Scientist: The target is a winged helix-turn-helix transcriptional regulator from the Asgard group: MIDPLNRKIVNILLEDSRTPYVTIAEKINRSESTVRQRISKLLEKGIIEKYTIQIDPAALGYNSVAYIGLNVESPKLLKVLRDLKKVEGIVTISTTTGDYMILCEIWAEDGVHLTKISEKIEEIDGVLEIRPSMILDKYYL

The starting design is a 64-residue minibinder: SQLEEDKRTILRLFERLKPLDPTPEAEELWKKFLKALEEDDIEEAQRIFLEGLQAYMRYVKANQ

Where do they meet?

Colleague: The target offers a loop at S74 to K76, a helix bearing L77, L78, L81 and R82, and a strand-and-loop stretch from T95 to M101. On binder helix 1, D6, T9 and I10 touch target L78, Q2 and D6 meet R82, and L13 reaches T95. Binder helix 3 runs across the site, from I42 against target L78 to M57 against T97 and G98. These structures are models, and every effect on binding is an estimate with no experiment behind it.

Scientist: Take the starting design as the parent. Its D6 touches target L78 and forms a salt bridge with R82, while E43 rests on P75. Is D6->N/E43->I an upgrade or a downgrade?

Colleague: A predicted downgrade, so the parent stays. The variant cannot be placed reliably on the target, leaving its contacts unknown. Asparagine lacks the charge that pairs with R82, which may matter, but either replacement could be responsible.

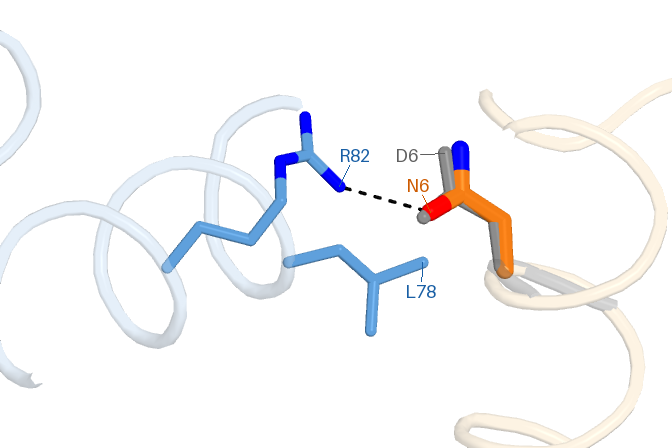
D6->N beside target L78 and R82, with the old side chain gray, the new one orange and target residues blue. Dashes in these pictures mark polar contacts in a single prediction; the text follows the consensus of the predictions, so the two can differ.

Scientist: Binder L13 lies against target T95, and L53 against T97. Which way does L13->I/L53->R shift affinity?

Colleague: Sharply upward, by prediction, and this becomes the parent. I13 still touches T95. R53 contacts T97 and M101 and hydrogen-bonds to the target backbone at T96, G98 and Y100, while binder E43 leaves P75. Arginine's long side chain ends in several hydrogen-bond donors, which plausibly suit exposed backbone carbonyls, though this pair alone cannot apportion the credit.

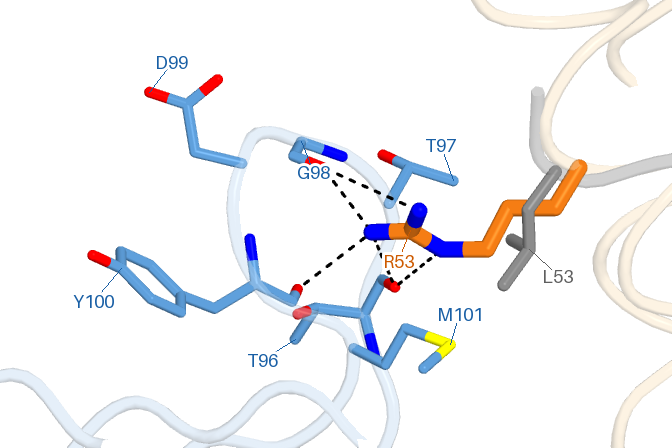
L53->R beside target T96 through M101.

Scientist: On helix 3, R47 only grazes target S74, and F49 sits against L77. Assume R47->E/F49->Y is introduced. Is binding predicted to drop?

Colleague: No, it is predicted to rise, and both replacements carry forward. E47 brushes S74 and P75, and Y49 keeps a ring against L77. The contacts change too little to show whether the reversed charge or the added hydroxyl helps.

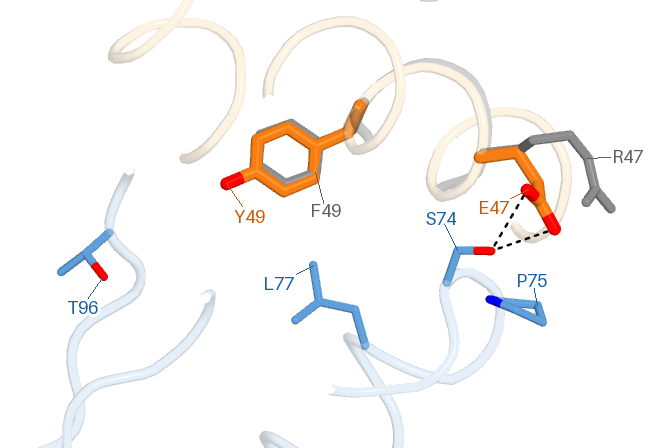
R47->E/F49->Y with target S74, P75, L77 and T96.

Scientist: Binder Q46 hydrogen-bonds to the backbone of target P75, L77 and L78, and nestles against P75 and L78. Would you tag Q46->L as better, worse or a tie?

Colleague: Worse in the predictions, so Q46 stays. Leucine touches all three residues and bonds to S74 through its own backbone, while binder I10 loses L78. Its side chain cannot form hydrogen bonds, so hydrophobic contact seems a poor substitute for glutamine's amide at the start of the target helix.

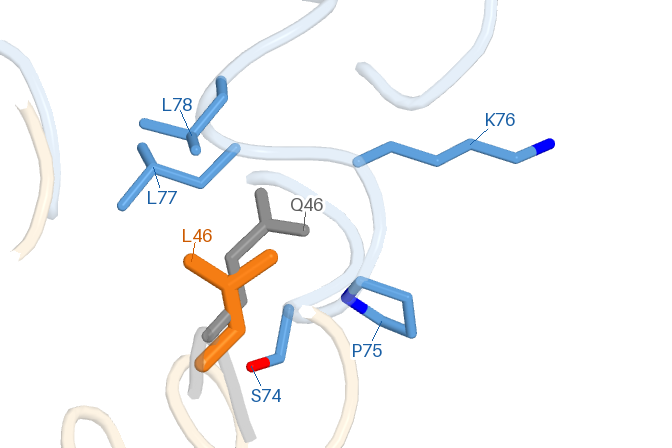
Q46->L beside target S74 through L78.

Scientist: One turn along, binder L50 contacts target S74 and M101. What is L50->E likely to do to binding?

Colleague: Likely enhance it, and E50 joins the parent. It touches the same two residues, and binder E47 now settles onto P75. A carboxylate may suit the polar surroundings of target S74 and binder R53, but no new hydrogen bond to the target appears to explain the gain.

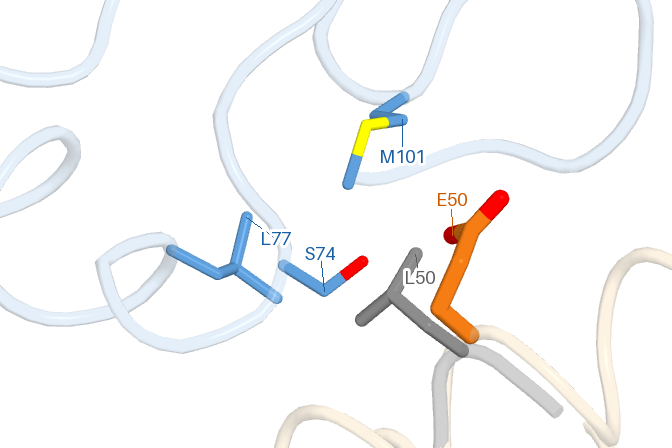
L50->E with target S74, L77 and M101.

Scientist: Binder R53 bonds to the target backbone at T96, G98 and Y100. Can you tell me whether binding gets worse or better with R53->Y?

Colleague: Much worse, most likely, so R53 remains. Tyrosine lies against T97, Y100 and M101 but keeps only the G98 hydrogen bond. Binder Y49 gains M101, and E47 loses P75. A single hydroxyl on a rigid ring probably cannot span the backbone groups that arginine reaches.

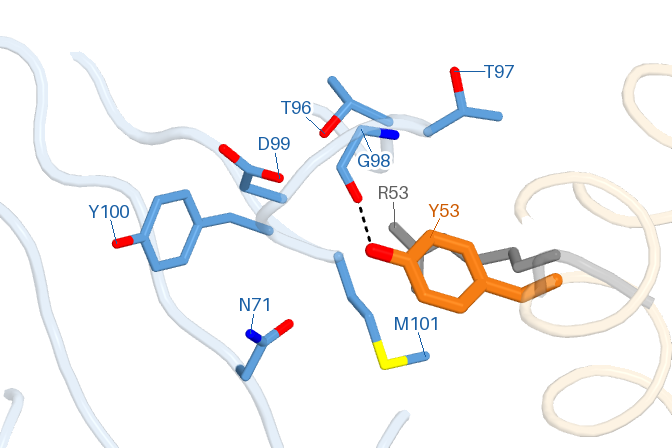
R53->Y with target N71 and T96 through M101.

Scientist: Back to binder Q46, with its bonds to the backbone of target P75, L77 and L78. Is Q46->Y an upgrade or a downgrade?

Colleague: A large predicted downgrade, and the parent is unchanged. The ring touches S74, P75 and L78, but those hydrogen bonds are gone. Carrying a polar group is apparently insufficient here unless it lands where the amide does.

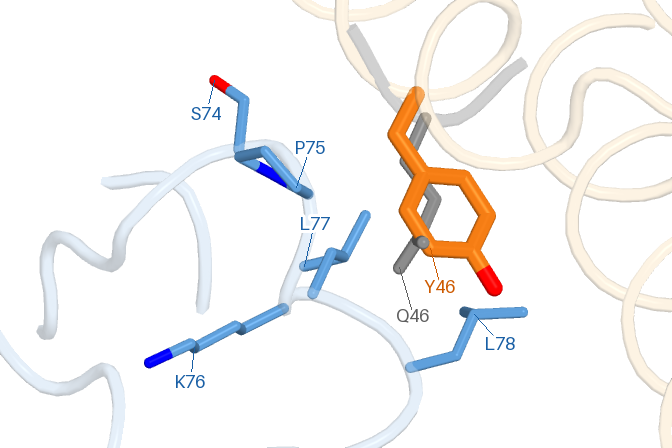
Q46->Y beside target S74 through L78.

Scientist: On helix 1, I10 leans against target L78. In which direction does I10->W move affinity?

Colleague: Steeply downward, the modeling suggests, so I10 is retained. No dependable bound arrangement emerges. Several binder side chains already surround L78, and tryptophan may simply be too large to fit among them.

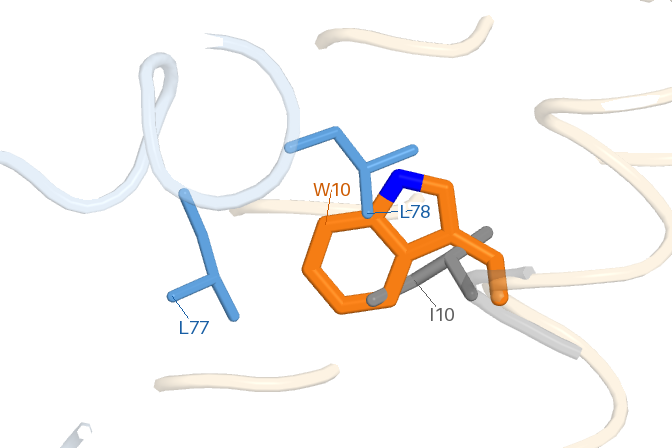
I10->W with target L77 and L78.

Scientist: Binder I42 also touches target L78, while E50 meets S74 and M101. Suppose I42->R/E50->R is introduced. Is binding predicted to drop?

Colleague: Yes, a large drop is predicted, and neither is kept. R42 has no lasting target contact, and R50 retains only S74. Binder E47 trades P75 for a hydrogen bond to S74, and Y49 picks up M101. Lost hydrophobic cover on L78 could contribute, as could placing a positive charge near binder R53.

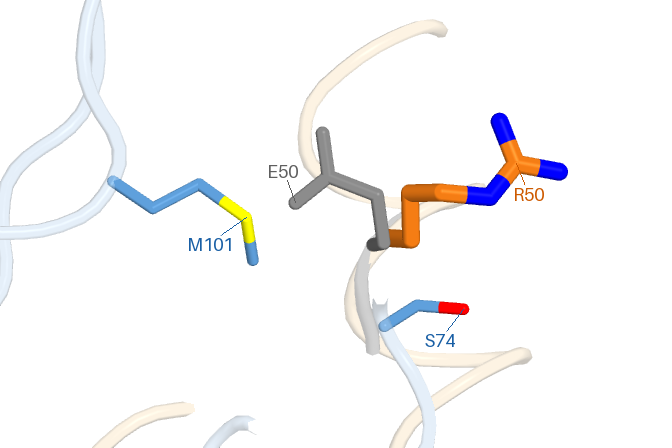
E50->R with target S74 and M101.

Scientist: Binder T9 contacts target L78, and Y49 contacts L77. Is T9->M/Y49->H better, worse or a tie?

Colleague: Worse, by prediction, so the parent stands. Methionine reaches both L78 and L81, but histidine scarcely meets L77. The smaller, more polar ring may give up more than methionine adds, although their effects are not separated.

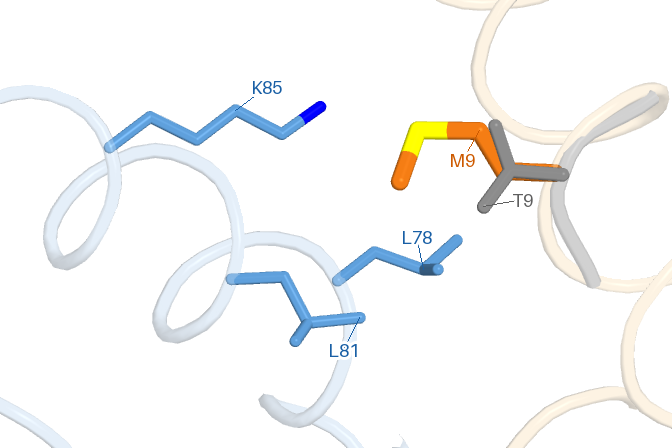
T9->M with target L78, L81 and K85.

Scientist: Binder D6 pairs with target R82 and touches L78, and R53 bonds to the backbone at T96, G98 and Y100. What is D6->P/R53->I likely to do to binding?

Colleague: Likely diminish it greatly, so both are set aside. P6 only skims L78, and I53 touches just M101. Binder Q2 loses R82, though Y49 gains M101 and E50 bonds to S74. Losing both the salt bridge and arginine's hydrogen bonds is a plausible cause, and proline may also disturb helix 1.

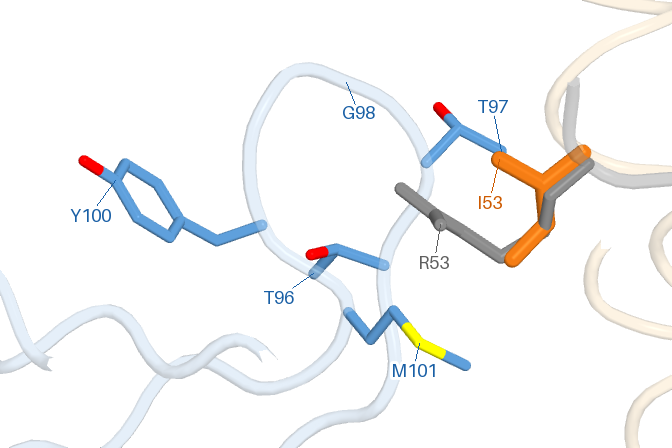
R53->I with target T96, T97, G98, Y100 and M101.

Scientist: K32, on binder helix 2, makes no consistent contact with the target. Does binding get worse or better with K32->Q?

Colleague: Most likely neither, and K32 stays. Glutamine does not engage the target either, as expected for a position away from the interface.

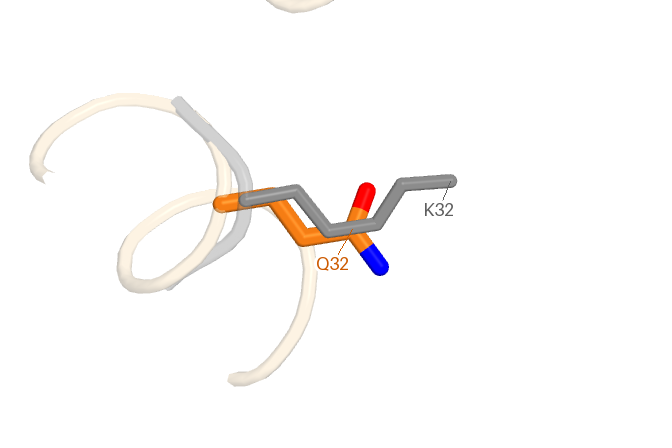
K32->Q, with no target residue near enough to draw.

Scientist: Binder Q46 bonds to the backbone of target P75, L77 and L78, and E50 touches S74 and M101. Is Q46->Y/E50->F an upgrade or a downgrade?

Colleague: A large downgrade in the predictions, and it is not kept. Y46 bonds to the S74 backbone and touches S74, P75, L77 and M101, while F50 meets only M101. Binder E43 and E47 both lose P75. Tyrosine at 46 is costly even alone, so the loss of glutamine's bonds may account for much of this.

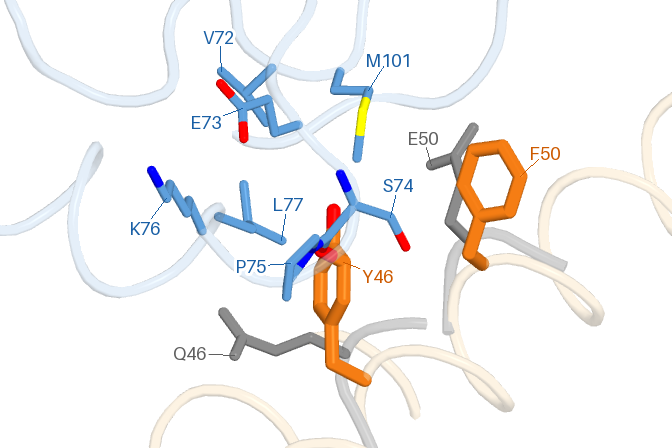
Q46->Y/E50->F with target V72 through L77 and M101.

Scientist: Besides its backbone bonds, binder R53 lies against target T97 and M101. Which way does affinity go with R53->L, which restores the starting residue?

Colleague: It likely falls a long way, so arginine stays. Leucine still touches T97 and M101 but forms none of those bonds, and binder E50 exchanges M101 for a hydrogen bond to S74. This single replacement suggests that arginine's polar tip is what matters, and that it supplies much of the gain from L13->I/L53->R.

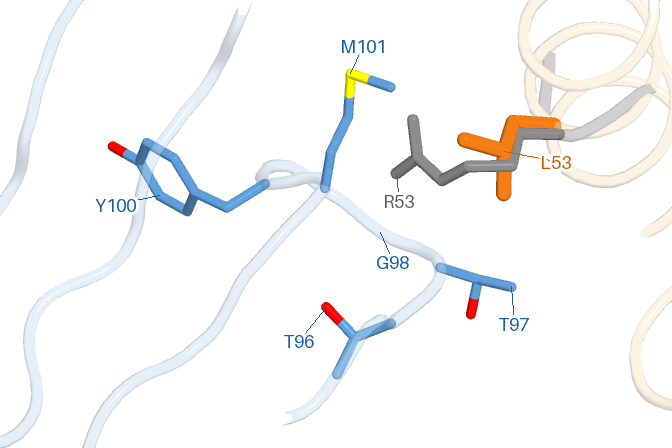
R53->L with target T96, T97, G98, Y100 and M101.

Scientist: Binder I13 rests on target T95, and Q46 holds the backbone at P75, L77 and L78. With I13->M/Q46->W, is binding predicted to drop?

Colleague: Yes, it is predicted to drop steeply, and the parent stands. The placement on the target is too uncertain to read contacts from. A bulky ring displacing the amide would fit the other results at 46, but methionine's share is unknown.

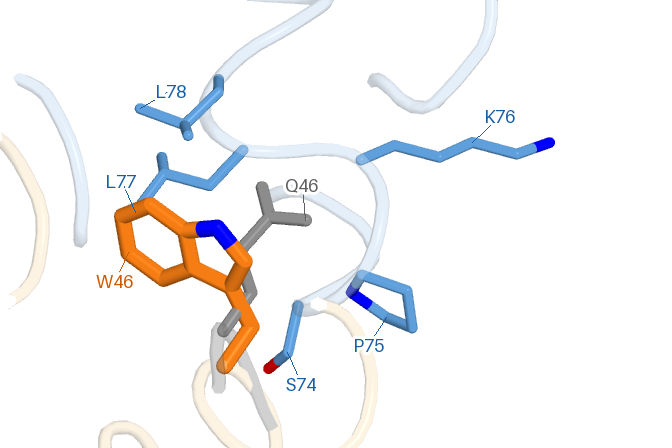
Q46->W beside target S74 through L78.

Scientist: Binder I42 sits against target L78. How would you tag I42->V: better, worse or tie?

Colleague: A predicted tie, so I42 remains. Valine is one carbon smaller and only just reaches L78. That contact can apparently loosen at little cost, at least with a similar hydrophobic side chain.

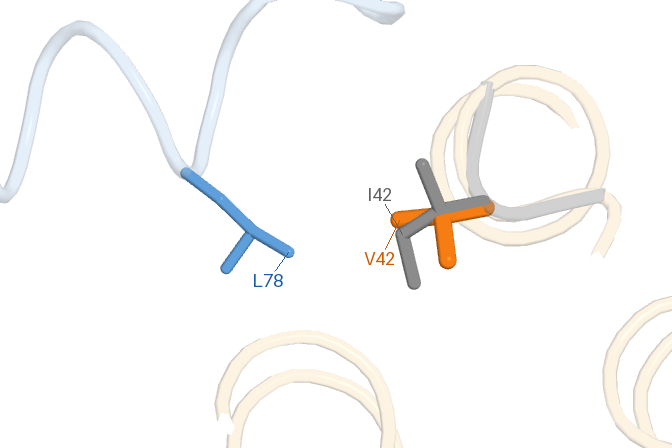
I42->V beside target L78.

Scientist: On helix 3, E47 touches target P75, while E51 has no regular partner on the target. What is E47->R/E51->Q likely to do to binding?

Colleague: Likely nothing, and the parent is retained. R47 also touches P75, and Q51 stays clear. Position 47 seems to accept either charge. That hints that Y49 drives the gain from R47->E/F49->Y, though the accompanying replacement at 51 prevents a firm conclusion.

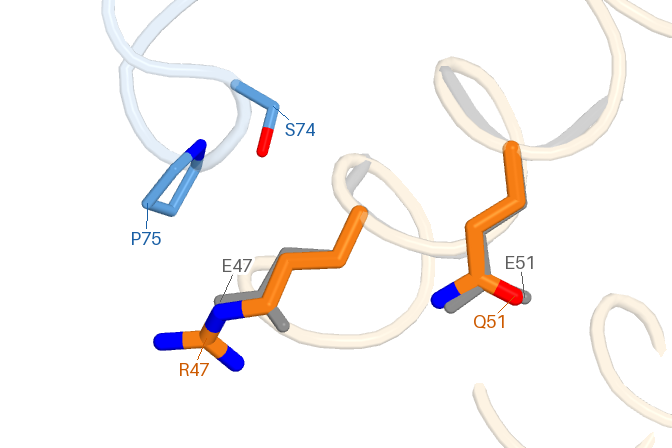
E47->R/E51->Q with target S74 and P75.

Scientist: Binder D6 meets target L78 and pairs with R82, and E43 lies on P75. Can you tell me whether D6->S/E43->F makes binding worse or better?

Colleague: Worse, most likely, so neither carries forward. F43 keeps the P75 contact, but the short, neutral serine only grazes L78 and R82. The missing salt bridge is a reasonable explanation. Every variant lacking D6 fares worse, although each also carries a second replacement.

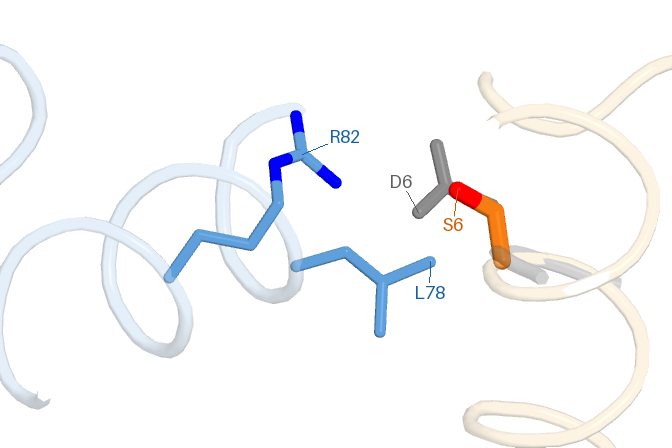
D6->S with target L78 and R82.

Scientist: Near the start of helix 1, Q2 touches target R82. Is Q2->Y an upgrade or a downgrade?

Colleague: Neither; it is a predicted sideways move, and Q2 stays. Tyrosine also lies against R82, suggesting that this peripheral contact does not depend on glutamine's particular chemistry.

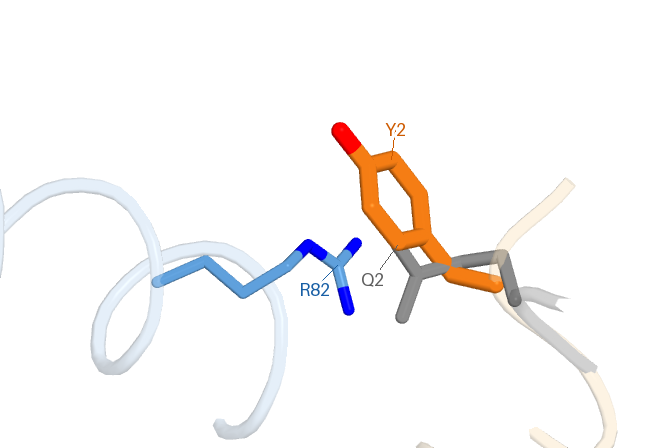
Q2->Y beside target R82.

Scientist: Which design comes out best overall?

Colleague: The one carrying L13->I/R47->E/F49->Y/L50->E/L53->R: SQLEEDKRTILRIFERLKPLDPTPEAEELWKKFLKALEEDDIEEAQEIYEEGRQAYMRYVKANQ

It is predicted to bind far better than the starting design, and its interface is modeled with confidence.

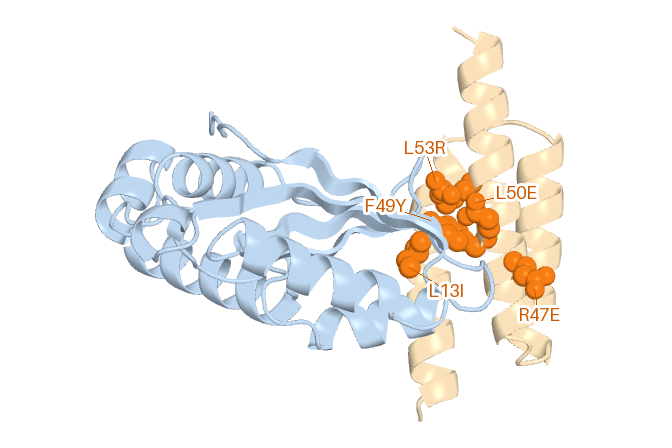
The whole final complex, with the target pale blue, the binder pale orange and side chains that differ from the start as orange spheres.

Scientist: What does this target want from a binder?

Colleague: The predictions favor two side chains on helix 3 that hydrogen-bond to the target's backbone: glutamine at 46 for P75, L77 and L78, and arginine at 53 for T96, G98 and Y100. Leucine and tyrosine fall short at both positions, even though they still touch the target.

Around those anchors, the models favor compact side chains at binder 9, 10 and 42 enclosing target L78, tyrosine at 49 against L77, and glutamate at 50 beside S74 and M101. Aspartate at 6, opposite target R82, is probably worth keeping too. Binder positions 2, 32, 47 and 51 tolerate the replacements examined, and 42 accepts valine.

The predictions argue against trading either anchor for hydrophobic or aromatic bulk, and against tryptophan at 10. With less certainty, because they appear only in paired replacements, they also discourage proline at 6, histidine at 49 and arginine at 42 or 50.